The target was a lipoprotein from Alphaproteobacteria.

Target sequence: MEIAMKPYAAIALFTALSIIAGCAPSQERFLAAREVLRGSEKARQYALSACVKKLSSAKDLKAGAILMDTSEKRAPRLACSRIVEAIRSRRLQYSDLVKLEQGRITPEMVKMIQGR

Starting binder sequence: QLVFDDEGGKNSSQRFLLIGILAFLYQIVMDILEALEELFEKPKDGDDDDEELAEAMAKAMAKAQ

In silico complex, binder last:
Amino acid sequence: MEIAMKPYAAIALFTALSIIAGCAPSQERFLAAREVLRGSEKARQYALSACVKKLSSAKDLKAGAILMDTSEKRAPRLACSRIVEAIRSRRLQYSDLVKLEQGRITPEMVKMIQGR
Amino acid sequence: QLVFDDEGGKNSSQRFLLIGILAFLYQIVMDILEALEELFEKPKDGDDDDEELAEAMAKAMAKAQ
């Protein structure tokens, strides 16, 4: 046992790792994404292209097009570009993701996706 | 007085529309995060522009620790 000298130190380290790994994988990913989008135009364009490609065949595209008052053909690029910019500019924050997970849509989210 | 099936049909349609909007927004964010992570899985990260991208991701991972 490499850590046998300090068993309570190993337990504390294990507990801390479990908390970090269990409590914030989405938050860590979101914050990393924001920093990448702020620091690299190449990353921003890549994320936009990938988002548009995936969203063009998404089952929920019709709901998004209705929300944005646009066609299903135009909605992917508009939505993806607006969300990328909102993440980059901190208009969309991690707390907004938490609200989405709770089944909540706020007026700010609606304005954001509608380009207002 | 005509009362539509506004309890059965409208409530179901409104629920599906709200669920669809939630899924739409959440999926967009997750797809963007996934795409950015794919960039860090690509080889050839010695370019100066790629160096900024790698540094930004490394900072975010260190901050999460």

Every structure and binding outcome described here came from prediction, with nothing measured experimentally.

## Step 1: A23G+L39Q

A23G+L39Q left predicted binding essentially unchanged. Both positions lay in the binder's first helix. Removing the methyl group at 23 left only a faint contact with target D60, and Q39 kept the leucine's contact with target Y46 but lost target A43. Neither lost contact seemed essential, and the starting design remained the incumbent.

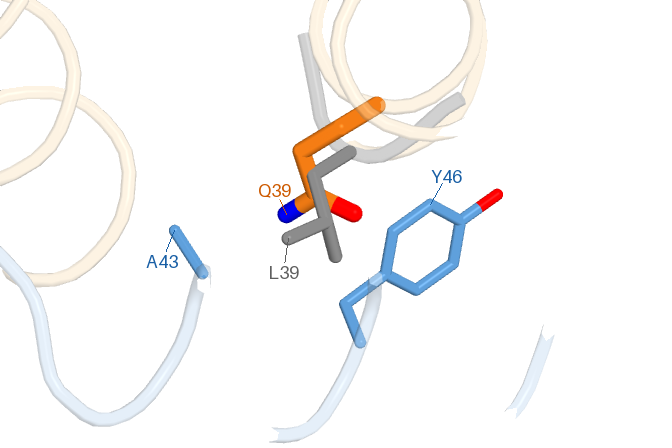
The L39Q substitution beside target A43 and Y46, with the old side chain in gray, the new one in orange and target residues in blue. The close-ups each come from a single predicted structure, whose polar contacts are dashed; the description keeps to bonds found in a majority of the models.

## Step 2: A56R

With A56R, in the second helix, predicted affinity stayed about level. Neither alanine nor arginine made a lasting contact with the target, so the added charge apparently found no partner. The substitution was not kept.

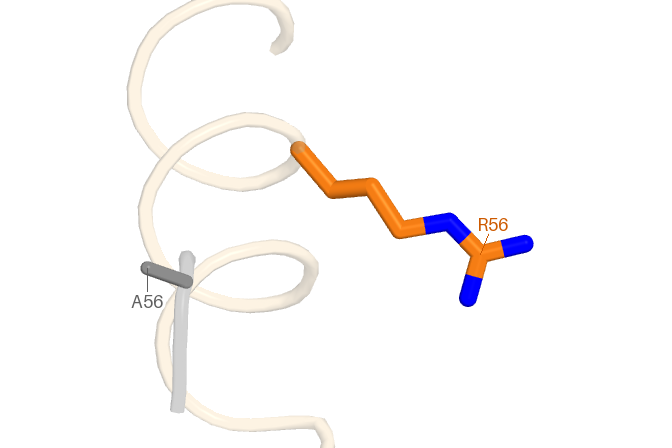
A56R, with the old binder laid onto the new pose and no target residue near enough to draw.

## Step 3: L22R

L22R was predicted to improve binding. In the first helix, L22 had rested against target L100, G103 and I105. Arginine gave up I105, kept the other contacts and added a hydrogen bond to the backbone of target L100. Its long stem and polar tip plausibly suited this spot, where a target helix gave way to a loop. Elsewhere, binder D50 formed a salt bridge with target K42, and binder A56 reached target G39. This design became the incumbent.

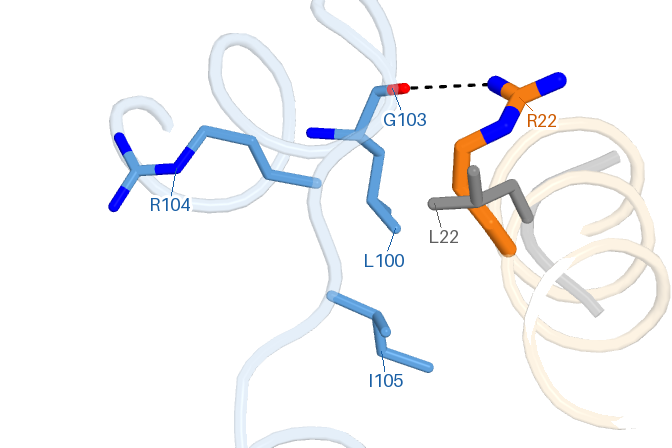
L22R next to target L100, G103, R104 and I105.

## Step 4: A64V+Q65L

Predicted binding was much the same after A64V+Q65L. At the end of the second helix, A64 had only grazed target E28, whereas valine lay against target E28, L31 and A32. The terminal residue 65 stayed off the target. The extra contact brought no clear gain, and the pair was set aside.

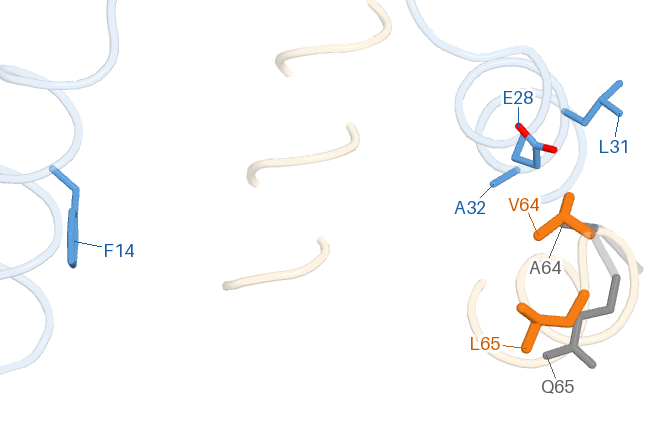
A64V+Q65L, shown with target F14, E28, L31 and A32.

## Step 5: D50W+M61V

D50W+M61V was computed to be roughly neutral. Tryptophan in the binder's connecting loop lost the salt bridge to target K42, but neighboring binder D49 took it over, which may have covered the loss. Position 61, in the second helix, had no stable contact before or after. The incumbent stayed.

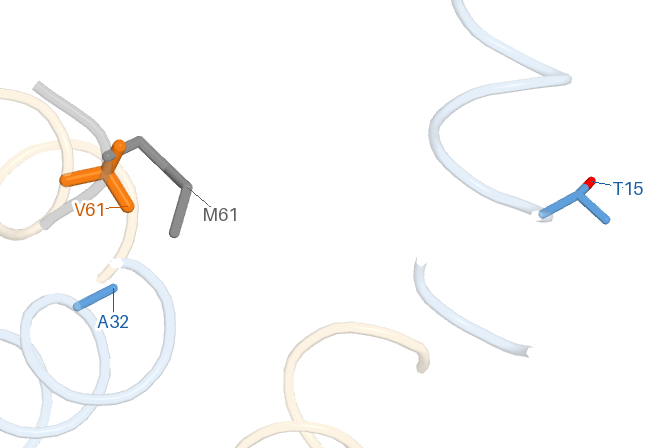
M61V with target T15 and A32.

## Step 6: L17M+E52V

The L17M+E52V variant was a poorer predicted binder. In the first helix, M17 retained target A63 and added target I66. In the second, valine lost the contact E52 had made with target S40. The salt bridge from binder D50 to target K42 and the contact from binder A56 to target G39 also disappeared. Valine favors helices less than glutamate and may have unsettled this region, though neither substitution was tested alone. Both were dropped.

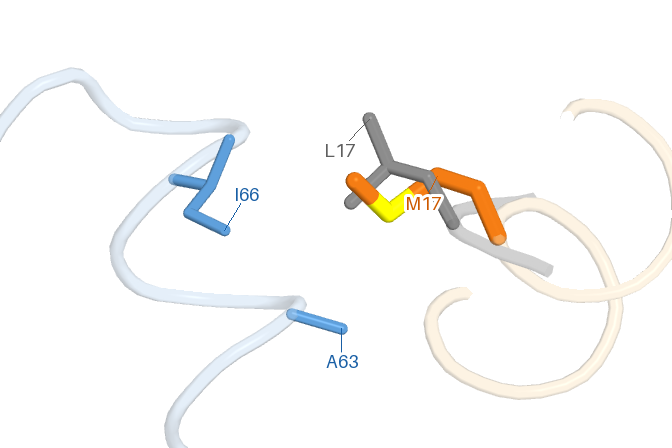
L17M beside target A63 and I66.

## Step 7: I28E+Q65N

Predicted affinity decreased sharply with I28E+Q65N, and the binder could no longer be placed reliably on the target. I28, midway along the first helix, had sat against the hydrophobic target residues L55 and I83, while Q65 had made no lasting contact. The likelier cause was therefore the cost of burying a carboxylate among nonpolar side chains. The variant was discarded.

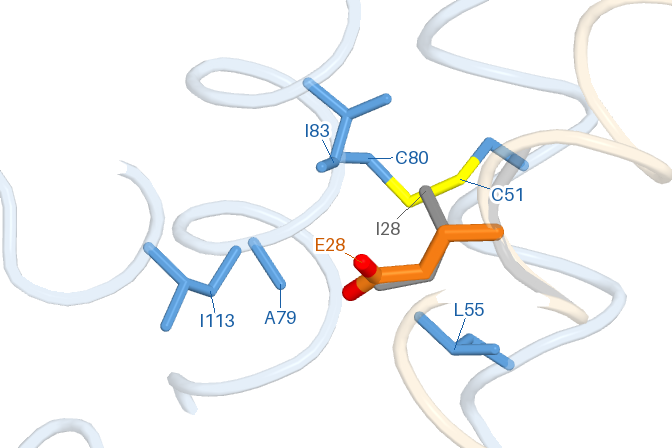
I28E among target C51, L55, A79, C80, I83 and I113.

## Step 8: I28V+M30F

I28V+M30F made little difference to predicted binding. Valine still met target L55 and I83 and also touched target A79, suggesting that a smaller nonpolar residue could serve here. Further along the first helix, F30 kept the methionine's contact with target P25 and extended to target L97 and E101. Binder I32 and L33 lost some contact, and the incumbent was retained.

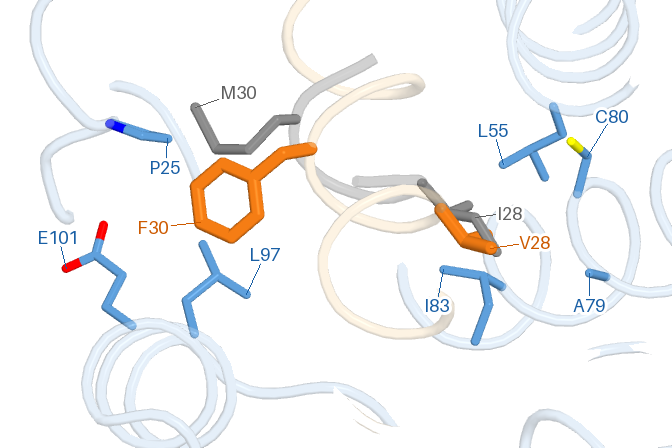
I28V+M30F with target P25, L55, A79, I83, L97 and E101.

## Step 9: D31T+K63I

D31T+K63I was computed to be favorable. In the first helix, D31 had touched target K54, and threonine added target C51. In the second, isoleucine gave up the salt bridge from K63 to target E35 but lay against target L31, A32 and E35. Binder L25 also gained target I83 and M109, while binder E34 lost its salt bridge to target K54.

Both substitutions removed a charge beside nonpolar target surface, which may have outweighed the lost ion pairs. Their separate effects were unknown, and they entered the incumbent together.

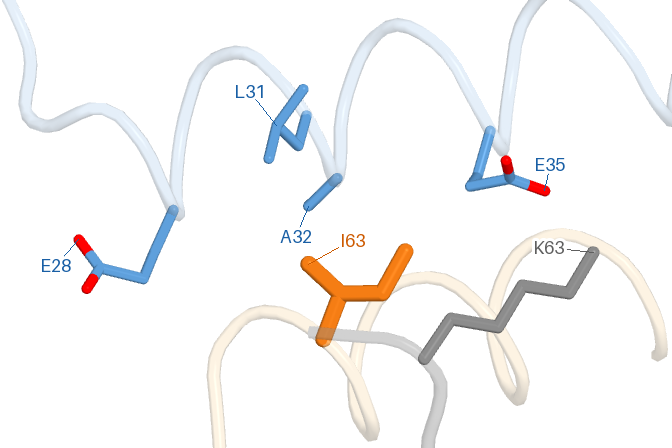
K63I near target E28, L31, A32 and E35, with the old binder laid onto the new pose.

## Step 10: L25Y+D50S

L25Y+D50S neither clearly raised nor lowered predicted affinity. In the first helix, tyrosine kept the leucine's contacts with target I83, L100 and M109, added target I113 and formed a hydrogen bond to the backbone of target M109. In the loop, S50 only brushed target K42, which D50 had contacted. The site evidently had room for an aromatic ring, but the pair was not carried forward.

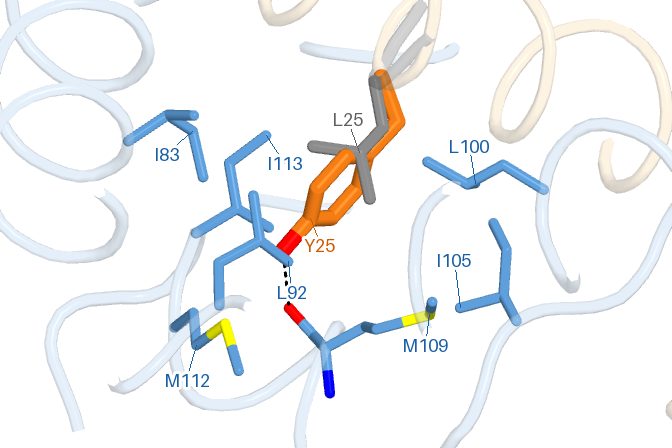
L25Y surrounded by target I83, L92, L100, I105, M109, M112 and I113.

## Step 11: L2F+T31V

After L2F+T31V, predicted binding was about unchanged. Near the binder's N terminus, position 2 moved its contact from target P107 to I66. V31 met target C51 and K54 just as the similarly shaped threonine had, suggesting that the hydroxyl was dispensable. The incumbent kept L2 and T31.

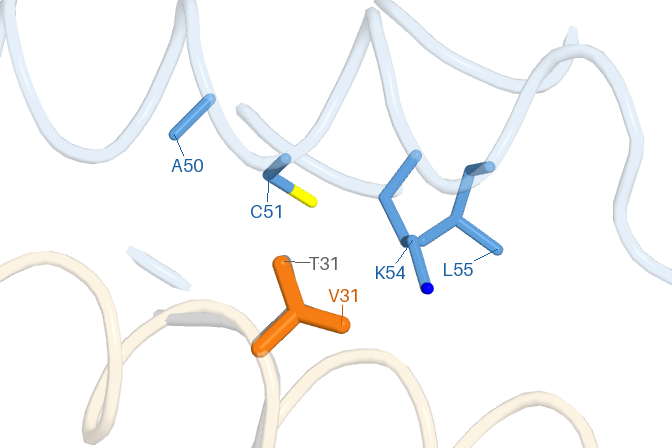
T31V beside target A50, C51, K54 and L55.

## Step 12: I32A+L36K

I32A+L36K was predicted to impair binding severely, leaving no trustworthy model of the complex. Both residues had been on the hydrophobic face of the first helix, I32 against target C51, I83, V84 and I87, and L36 against target A33, L37, A43 and A47. Alanine would be expected to leave a cavity, and lysine to bring a charge into a nonpolar pocket. Either or both could have been responsible, and neither was kept.

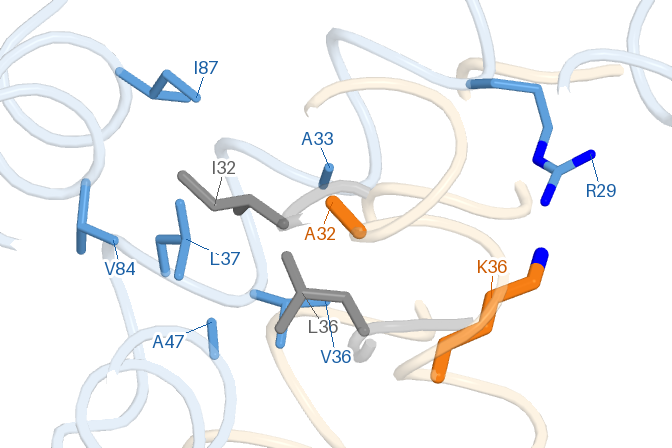
I32A+L36K laid onto the earlier design's pose, with target A33, V36, L37, A47, V84 and I87.

## Step 13: R22Q+L39F

Predicted binding was reduced by R22Q+L39F. Glutamine preserved the hydrogen bond to the backbone of target L100 and the contact with target G103, but no longer nestled against L100. F39 added target K42 to the leucine's contacts with target A43 and Y46. Binder L25 meanwhile lost target I83 and M109. The shorter side chain at 22 or the bulkier one at 39 may have shifted the helix, and keeping the hydrogen bond did not prevent the decline. The pair was rejected.

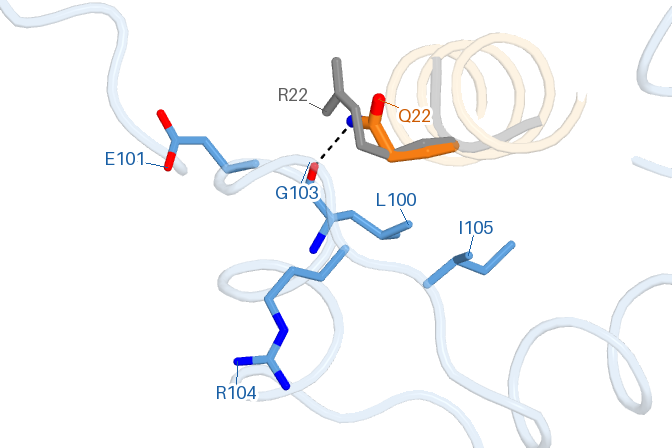
R22Q next to target L100, E101, G103, R104 and I105.

## Step 14: L2Y+V29I

L2Y+V29I was about as good a predicted binder as the incumbent. Y2 lost the leucine's contact with target P107. In the first helix, the extra carbon of I29 reached target L92 as well as L97. The larger branched residue appeared to fit without a net benefit, and the pair was not adopted.

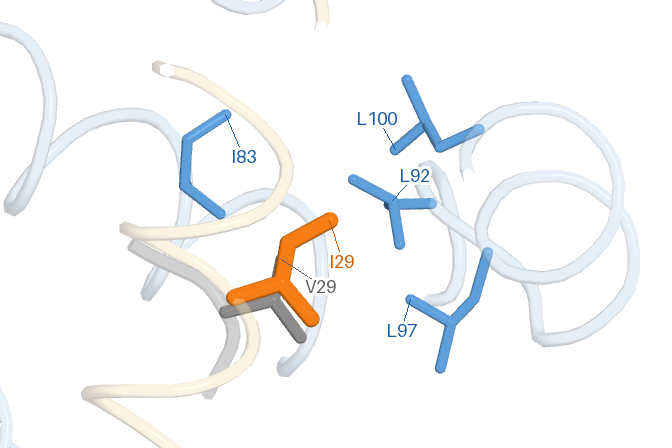
V29I with target I83, L92, L97 and L100.

## Step 15: L33I+M57L

Predicted affinity increased with L33I+M57L. In the first helix, position 33 traded target P25 and A33 for target R29. In the second, M57 had only skimmed target V36, whereas leucine settled against it. Binder L36 also gained target V36, and binder F4 reached target V110. Closer hydrophobic contact around target V36 was a plausible explanation, although the substitutions were not separated. Both joined the incumbent.

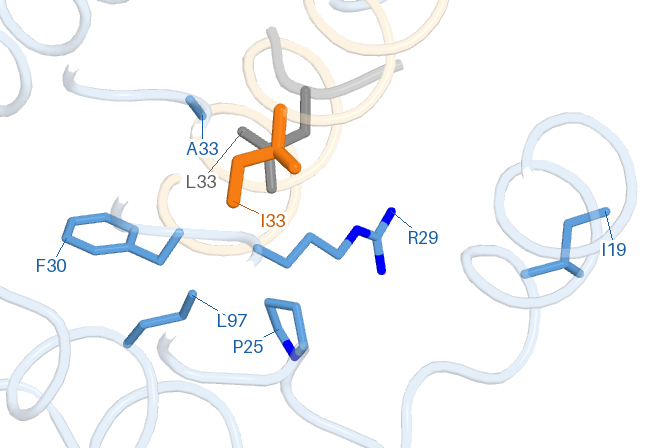
L33I among target I19, P25, R29, F30, A33 and L97.

## Step 16: Q1S+A64L

Q1S+A64L gave a better predicted binder. The N-terminal residue stayed clear of the target in both forms. A64 had made only glancing contact with target E28 and A32, while leucine lay against both and against target R29.

The contacts pointed to position 64, though Q1S could not be excluded. Valine had also added contact there in step 4, on an earlier incumbent, without a gain, so leucine's longer reach or greater helix preference may have mattered. The pair was carried forward.

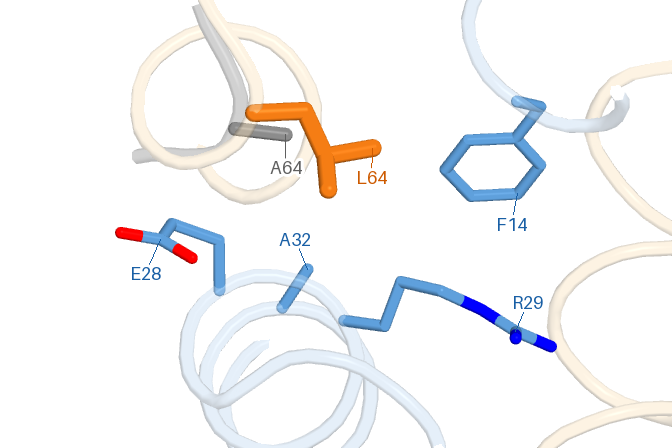
A64L beside target F14, E28, R29 and A32.

## Step 17: M30K

M30K had no clear effect on predicted binding. Lysine touched target P25 as methionine had, and binder I33 picked up target P25 and F30. Since phenylalanine had also been tolerated, position 30 probably lay at the rim of the interface, where a charged tip could stay in water. The incumbent kept M30.

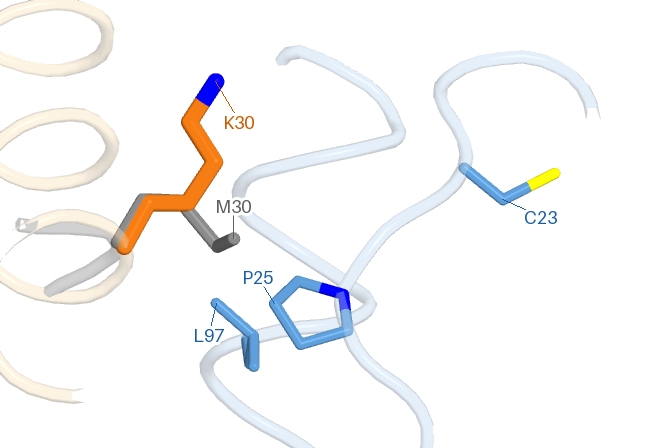
M30K near target C23, P25 and L97.

## Step 18: I28T+V29I

Predicted affinity held roughly steady with I28T+V29I. Threonine retained target L55, A79 and I83 and exchanged target C51 for C80, while I29 added target I83 and L92 to its contact with L97. Set beside the valine and glutamate variants, this suggested that position 28 accepted an uncharged, branched side chain even with a hydroxyl, although I29 may have compensated. The incumbent did not change.

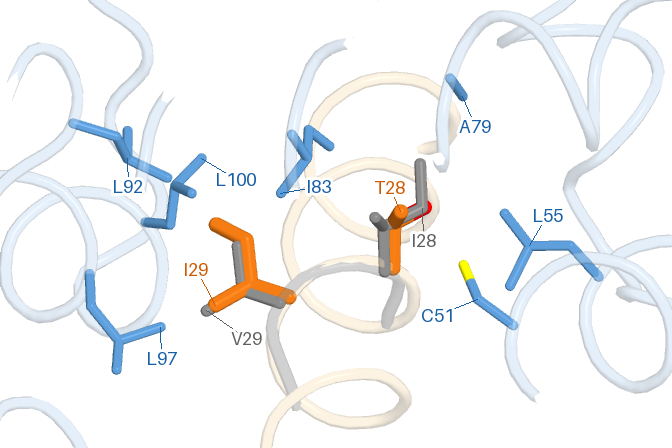
I28T+V29I with target C51, L55, A79, I83, L92, L97 and L100.

## Step 19: I32V+P43V

I32V+P43V left predicted binding close to the incumbent's. V32 held target C51 and V84 but fell short of target I83 and I87. Position 43, in the loop, had no lasting contact either way, though adjacent binder K42 gained a hydrogen bond to target Y46. A modest trim at 32 thus seemed tolerable, but the pair was not kept.

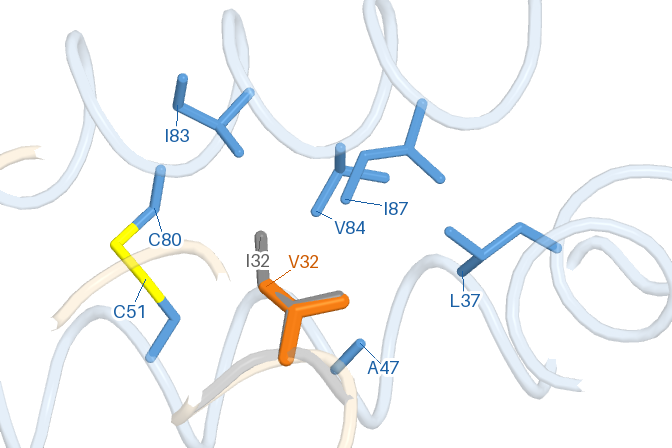
I32V among target L37, A47, C51, C80, I83, V84 and I87.

## The final design

The best design was the incumbent from step 16, carrying Q1S+L22R+D31T+L33I+M57L+K63I+A64L. It was a far better predicted binder than the start, and its interface was modelled with confidence.

Final binder sequence: SLVFDDEGGKNSSQRFLLIGIRAFLYQIVMTIIEALEELFEKPKDGDDDDEELAEALAKAMAILQ

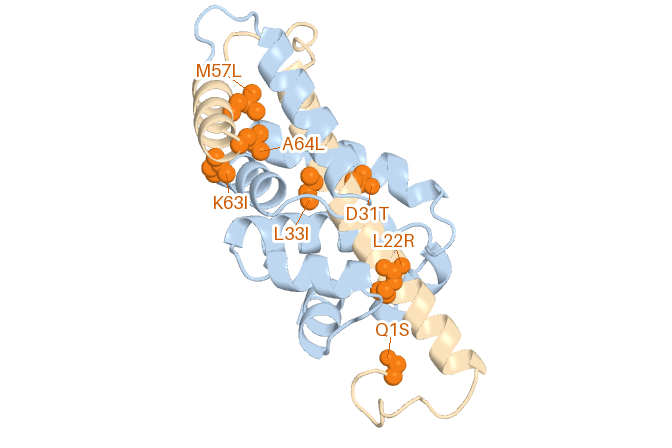
The whole final complex, with the target in pale blue, the binder in pale orange and side chains that differ from the start as orange spheres.

## What the target wants from a binder

The predictions favored a first helix with a continuous hydrophobic face, carried by binder I21, F24, L25, I28, V29, I32 and L36. Position 28 took isoleucine, valine or threonine against target L55 and I83, position 32 took isoleucine or valine against target C51 and V84, and position 36 was best left as leucine near target L37 and A47. The largest predicted losses came from variants that placed a charge on this face, I28E and L36K, the latter together with I32A. Such charges and deep truncations were the main things to avoid.

At the edges, the predictions favored arginine at 22, beside the backbone of target L100, and a small uncharged residue at 31. The second helix did best with aliphatic side chains, L57, I63 and L64, along the target helix from E28 to V36, although each arrived with another substitution. The pairs L17M+E52V and R22Q+L39F were computed to be unfavorable. Binder positions 2, 30, 50 and 65 tolerated varied side chains, and added contacts alone were often not enough to increase predicted affinity.